Substitutions in a nanobody against Mycoplasmopsis acyl carrier protein

The target is acyl carrier protein from Mycoplasmopsis, possibly a single domain of it: MDRNKIKDIVVARLEKISKKKITPESSLEELKIDSLSLAELIYETELEFKIRIEDEALLKIKTVNNVIDTILNAKKN

The starting nanobody, numbered sequentially along its chain, is: QVQLQESGGGLVQAGGSLRLSCAASGGTSVLFAMAWFRQAPGKAREFAAGIRVRSGRTDYEDSVKGRFTISRDNAKNTMYLQMNSLKPEDTAVYYCAAGHDFAALVPISVETMNYWGKGTQVTVSS

Co-folded model of the target and the binder:
Amino acid sequence: MDRNKIKDIVVARLEKISKKKITPESSLEELKIDSLSLAELIYETELEFKIRIEDEALLKIKTVNNVIDTILNAKKN
Amino acid sequence: QVQLQESGGGLVQAGGSLRLSCAASGGTSVLFAMAWFRQAPGKAREFAAGIRVRSGRTDYEDSVKGRFTISRDNAKNTMYLQMNSLKPEDTAVYYCAAGHDFAALVPISVETMNYWGKGTQVTVSS
Repeated sequence: MDRNKIKDIVVARLEKISKKKITPESSLEELKIDSLSLAELIYETELEFKIRIEDEALLKIKTVNNVIDTILNAKKN
Repeated sequence: QVQLQESGGGLVQAGGSLRLSCAASGGTSVLFAMAWFRQAPGKAREFAAGIRVRSGRTDYEDSVKGRFTISRDNAKNTMYLQMNSLKPEDTAVYYCAAGHDFAALVPISVETMNYWGKGTQVTVSS
């Protein structure tokens, strides 16, 4: 997978959810994204990229860059 | 919307066993944790046992450890609580709960659960 392509997809999805301009450095907490919307994003991401994101990786997610890196490093289905 | 339905409660003598079931329906793909809580008369709702949906890791409240076993059937979206060596102090309404918040992964608590069943009564007689 191409990191820049993943970045564009993740940023677009998060901007749609938060209705705010986002950079890869943006903090998910500061964007005030609700937990259900984030859980739905994780599920949709797993389906689209055919990956499985483990609990330990989810706990480390703080920024948009963390989401992108999680997708890149996730176990393939 | 995730919905939870408990079953399997009832009256049992001390030393007996019961198996509780919790069927989950709706958008269950968002769930990270499921758990059983219990509430005895006049007491707060307390954690009894929990399971992380993705890893299968389990946790137990100290007083039930070794007597209760939580498990989950992923294909059926159903969680179970096998309760052995029951004591009168296990008498409570048992609630199934589930969470979609990453906070539910560390620790499972009343505050991190987003969905609740209606509860099933367990009564353990002397």

All structures here are computer models, and every effect on binding is predicted from them rather than measured.

With P to R at position 107, in the binder's CDR3, predicted binding suffers. The proline has no consistent contact with the target. The arginine forms salt bridges with target E46 and D55 and a hydrogen bond to the backbone of I53, but it also lies against the target's positively charged R52, and the nanobody docks differently. The repulsion or the altered pose may outweigh the new bonds. The starting design remains the current lead.

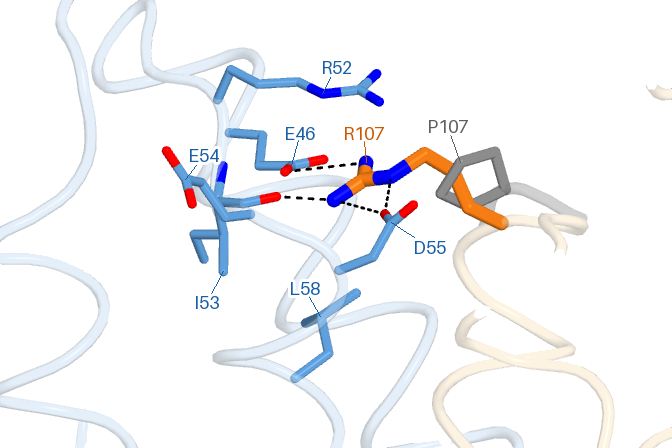
P to R at position 107 near target E46, R52, I53 and D55, with the old binder laid onto the new pose, the old side chain gray, the new one orange and target residues blue. Only one of the repeated predictions is pictured each time, with dashes for its possible hydrogen bonds; the text follows the consensus of the predictions, so the two can differ.

For L to R at position 105, also in CDR3, the predicted affinity falls far below that of the current lead. The leucine rests against target D55 and L59. An arginine might seem a good partner for the aspartate, but the pose shifts and it finds no lasting contact. The nonpolar packing on L59 is probably what is missed.

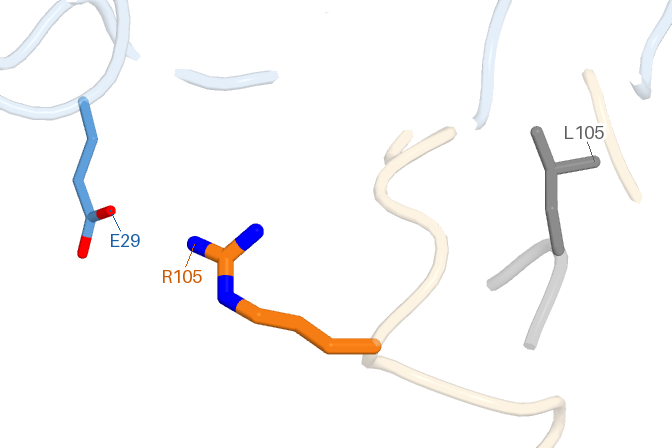
L to R at position 105, with target E29 drawn and the old binder laid onto the new pose.

Modeling suggests that with H to N at position 100, the binder loses much of its affinity. This CDR3 histidine hydrogen-bonds to target S35 and packs against S35 and L36, whereas the variant cannot be placed reliably on the target. Asparagine can hydrogen-bond too, so the ring's reach and packing surface likely matter.

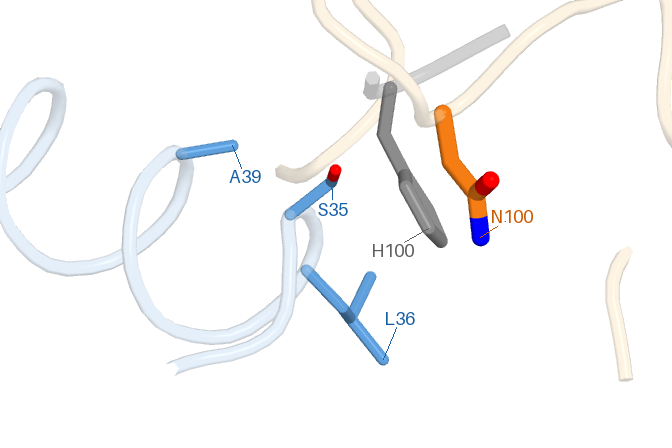
H to N at position 100, with target S35, L36 and A39.

On changing S to Y at position 29, in CDR1, binding is predicted to improve. Both side chains touch Y43 on a target helix. The partner is the same, but a tyrosine ring offers far more surface to an aromatic neighbor than serine does, which plausibly accounts for the gain. This variant becomes the current lead.

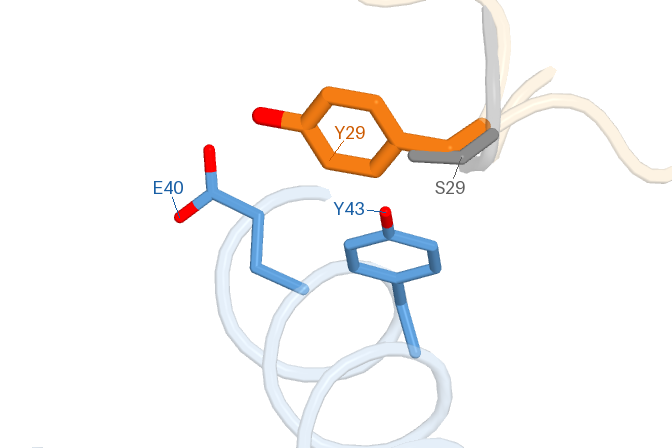
S to Y at position 29, with target E40 and Y43.

Pairing R to N at position 54 with F to W at position 102 brings a steep decline in predicted affinity. In the current lead, R54 of CDR2 forms a salt bridge with target E46, hydrogen-bonds to the I53 backbone and lies against L58 and the like-charged target R52. F102 of CDR3 packs against target I42 and L58. The variant has no dependable pose, and this comparison cannot divide the blame between the lost charge and the larger ring.

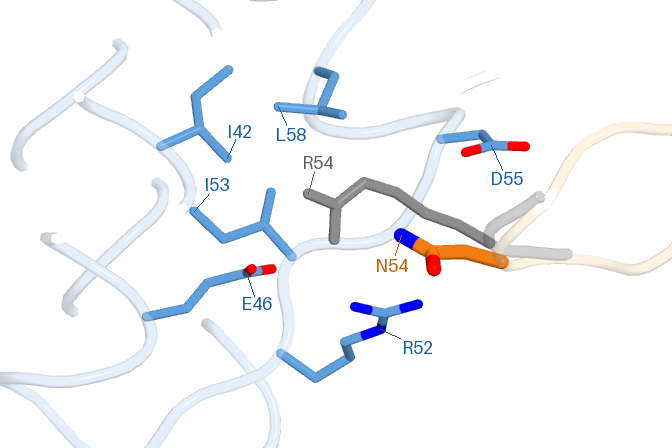
R to N at position 54, with target E46, R52, I53 and L58, the variant laid onto the earlier design's pose.

In the models, R to N at position 54 alone also costs the binder much of its affinity. Again no convincing pose emerges. Asparagine is neutral and short, so it cannot keep the salt bridge to target E46 and probably cannot reach the I53 backbone. This substitution is enough to produce a loss like that of the pair, leaving the effect of tryptophan at 102 unknown.

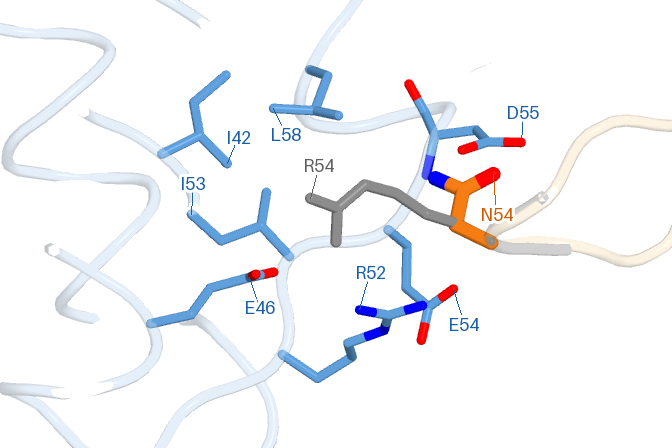
R to N at position 54, with target E46, R52, I53 and D55, the variant laid onto the earlier design's pose.

With Y in place of L at position 105, predicted binding suffers badly. The leucine's packing against target D55 and L59 gives way to a complex that cannot be modeled with confidence. Since arginine also does poorly here, the site seems to prefer a compact nonpolar side chain to a longer one with a polar tip.

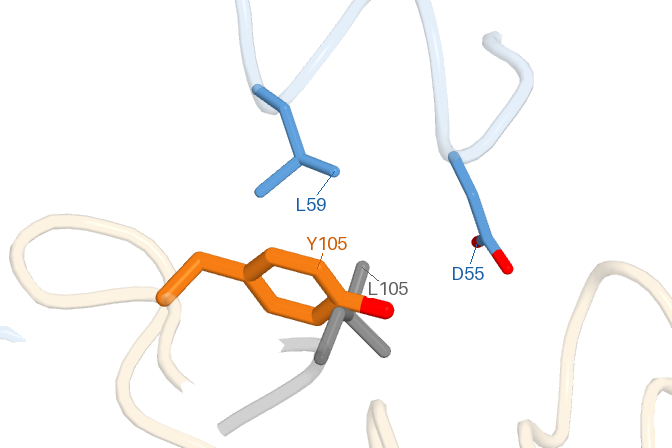
L to Y at position 105, with target D55 and L59, the variant laid onto the earlier design's pose.

For F to I at position 102, the predicted affinity rises above that of the current lead. The phenylalanine lies against target I42 and L58, while the isoleucine keeps I42 and trades L58 for L38. A smaller aliphatic group may fit more easily among these helical side chains. The binder's R54 also no longer sits close to target R52, which could relieve some repulsion. The current lead now carries Y29 and I102.

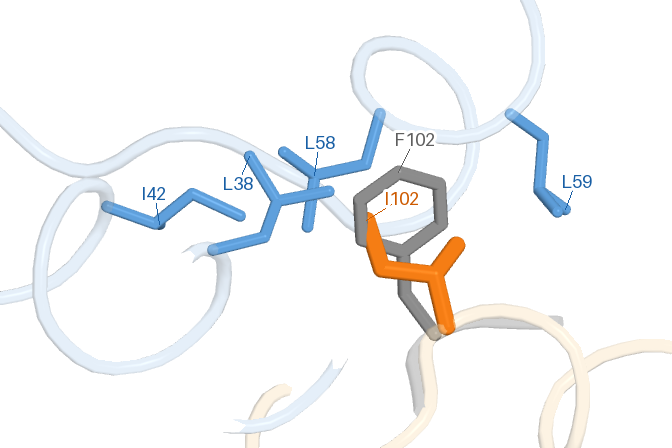
F to I at position 102, with target L38, I42, L58 and L59.

Modeling suggests that Y to L at position 29, together with R to G at the binder's own position 52, weakens binding greatly. Beforehand, Y29 packs against target Y43, and the binder's R52, in CDR2, only grazes target D55. Afterward the docking is uncertain. Leucine may fit Y43 less well, or glycine may loosen the loop that presents R54, but the effects cannot be separated.

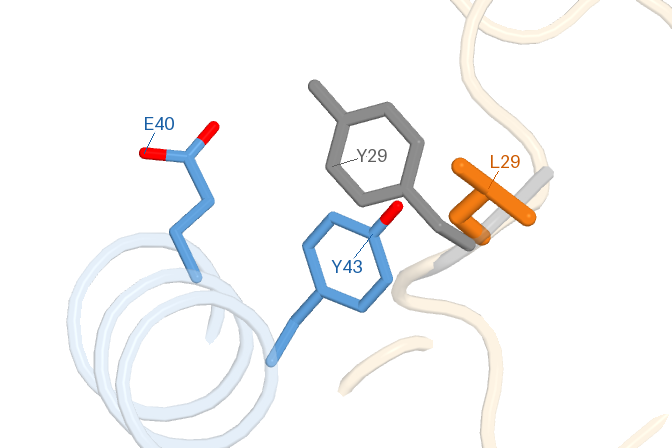
Y to L at position 29, with target E40 and Y43.

On changing Y to I at position 29, binding is predicted to suffer severely. The isoleucine fails to hold the contact with target Y43, and the neighboring binder residue V30 loses its packing on target L36. Hydrophobicity alone is apparently not enough, and branching close to the backbone may disturb how CDR1 lies on the helix.

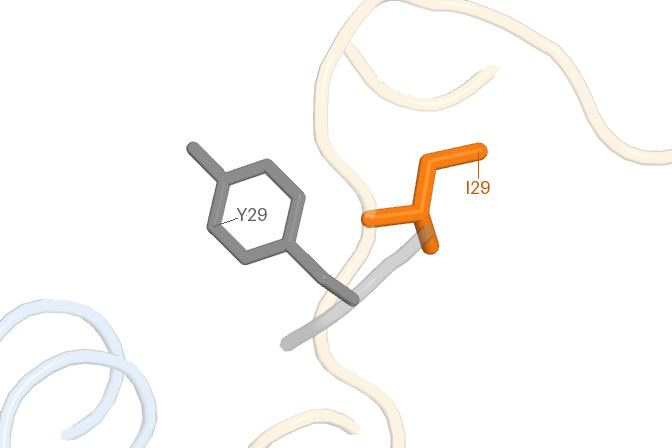
Y to I at position 29, with the old binder laid onto the new pose and no target residue near enough to draw.

For V to L at position 30, the predicted affinity is about level with the current lead. Valine touches target L36 and A39, while leucine keeps A39 and exchanges L36 for E40. This looks like an even trade along the same helix, and V30 stays.

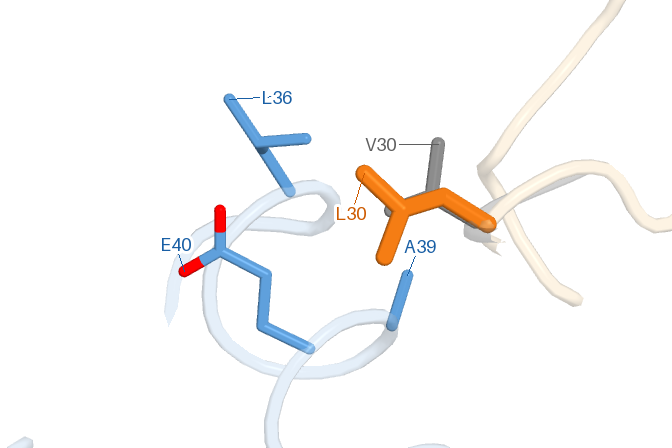
V to L at position 30, with target L36, A39 and E40.

In the models, Y to V at position 29 combined with F to L at position 32 loses a great deal of affinity. In the current lead these CDR1 rings both reach the target, Y29 at Y43 and F32 at A39 and L58. With both made smaller, no reliable pose remains. Valine branches as isoleucine does and could be responsible by itself, so this does not establish that position 32 needs a ring.

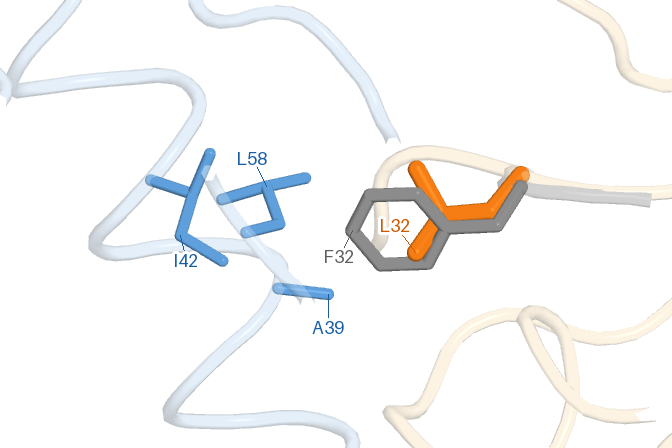
F to L at position 32, with target A39, I42 and L58, the variant laid onto the earlier design's pose.

With R to F at position 54, predicted binding worsens sharply. The arginine pairs with target E46, hydrogen-bonds to the I53 backbone and rests against D55, whereas the variant has no trustworthy docking. Phenylalanine supplies bulk without charge or a hydrogen-bond donor. Taken with asparagine, it suggests that this site needs both length and positive charge.

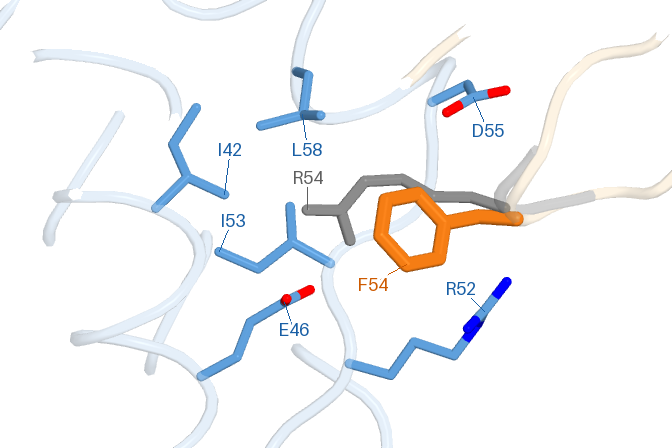
R to F at position 54, with target E46, I53 and D55, the variant laid onto the earlier design's pose.

For D to H at position 101, in CDR3, the predicted affinity is far below that of the current lead. Both residues lie against target S35, so the contacts do not explain the loss. The aspartate might help shape the loop, but that is conjecture.

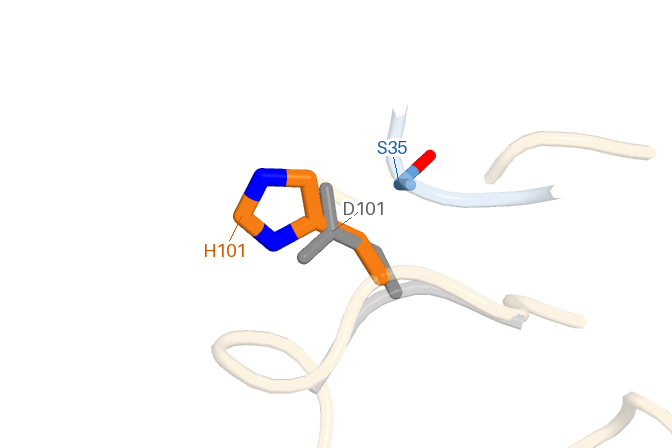
D to H at position 101, with target S35.

Modeling suggests that with G to S at position 99 and P to R at position 107, the binder gains affinity. Neither CDR3 position has a persistent target contact before or after, and the binder's I102 actually loses its packing on target L38 and I42. The contacts offer no explanation, though replacing a glycine and a proline could well alter the loop's shape. R107 alone was unfavorable in the starting design, but the background has changed and S99 is never tried alone, so neither can take the credit. Both are carried into the current lead.

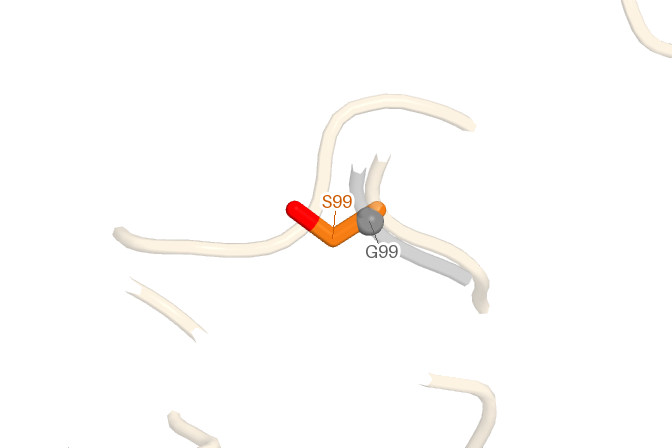
G to S at position 99, with no target residue near enough to draw.

On changing Y to W at position 29, predicted binding is essentially unaffected. Tryptophan keeps the packing on target Y43 and adds a hydrogen bond to E40, which the binder's V30 now touches too. The additions bring no clear benefit, perhaps because an exposed glutamate is already well served by water. Y29 stays.

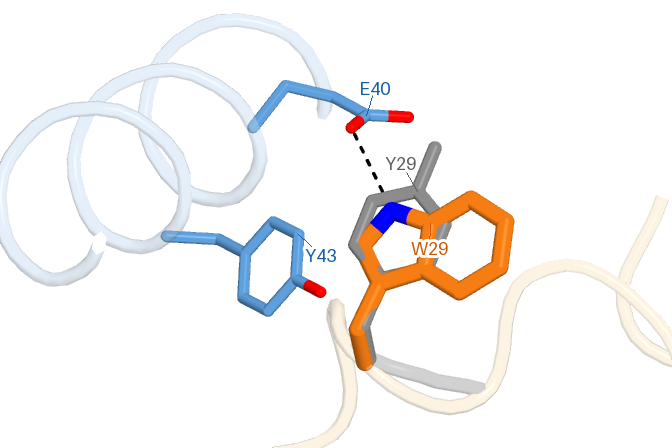
Y to W at position 29, with target E40 and Y43.

For Y to M at position 29, the predicted affinity likewise matches the current lead. Methionine packs against target Y43 as tyrosine does, and V30 again picks up target E40. A ring therefore seems dispensable if the side chain is long and flexible enough to lie along Y43. The current lead is unchanged.

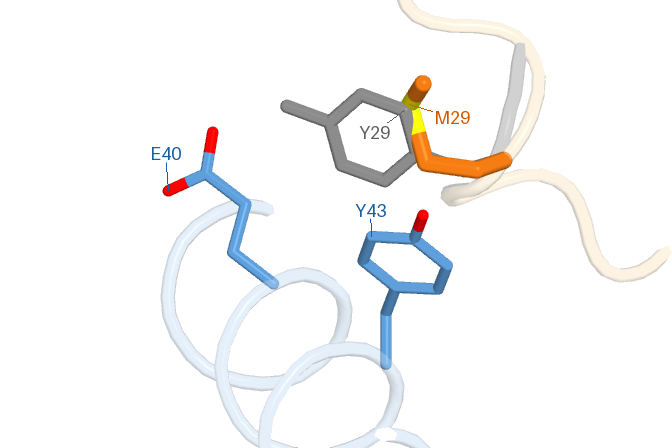
Y to M at position 29, with target E40 and Y43.

The best design overall carries S to Y at position 29, G to S at 99, F to I at 102 and P to R at 107. It is predicted to bind far better than the start, with a confidently modeled interface.

Its sequence is: QVQLQESGGGLVQAGGSLRLSCAASGGTYVLFAMAWFRQAPGKAREFAAGIRVRSGRTDYEDSVKGRFTISRDNAKNTMYLQMNSLKPEDTAVYYCAASHDIAALVRISVETMNYWGKGTQVTVSS

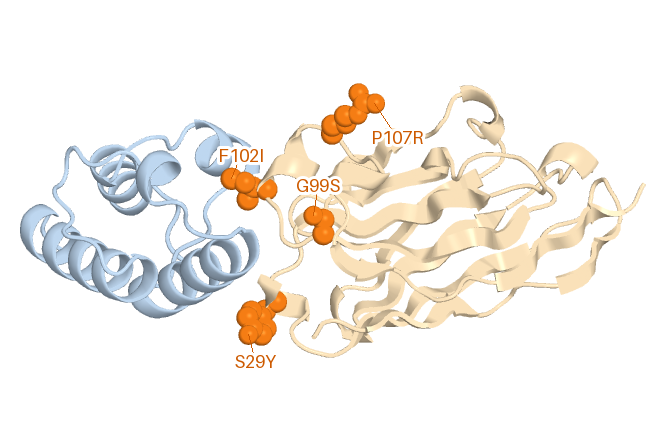
The whole final complex, with the target pale blue, the binder pale orange and the side chains that differ from the start as orange spheres.

Against this target, the predictions favor a binder that covers the helical surface from S35 to Y43, reaches L58 and L59, and supplies a positive charge to E46. In CDR1, position 29 does best with a sizable side chain against target Y43, whether tyrosine, tryptophan or methionine. Position 30 accepts valine or leucine beside target A39, and F32 spans target A39 and L58, though it is never varied alone. In CDR2, arginine is favored at 54 for its bonds to target E46 and the I53 backbone. In CDR3, the models favor H100 and D101 at target S35 and leucine at 105, which joins V106 against target L59. Isoleucine at 102 and the pairing of S99 with R107 are also favored, although none holds a steady target contact in the final model.

The predictions argue against neutral replacements at 54, isoleucine and possibly valine at 29, asparagine at 100, histidine at 101, and long, polar-tipped residues at 105. They also caution against judging a substitution by its added salt bridges or hydrogen bonds, which here do not by themselves bring better predicted binding.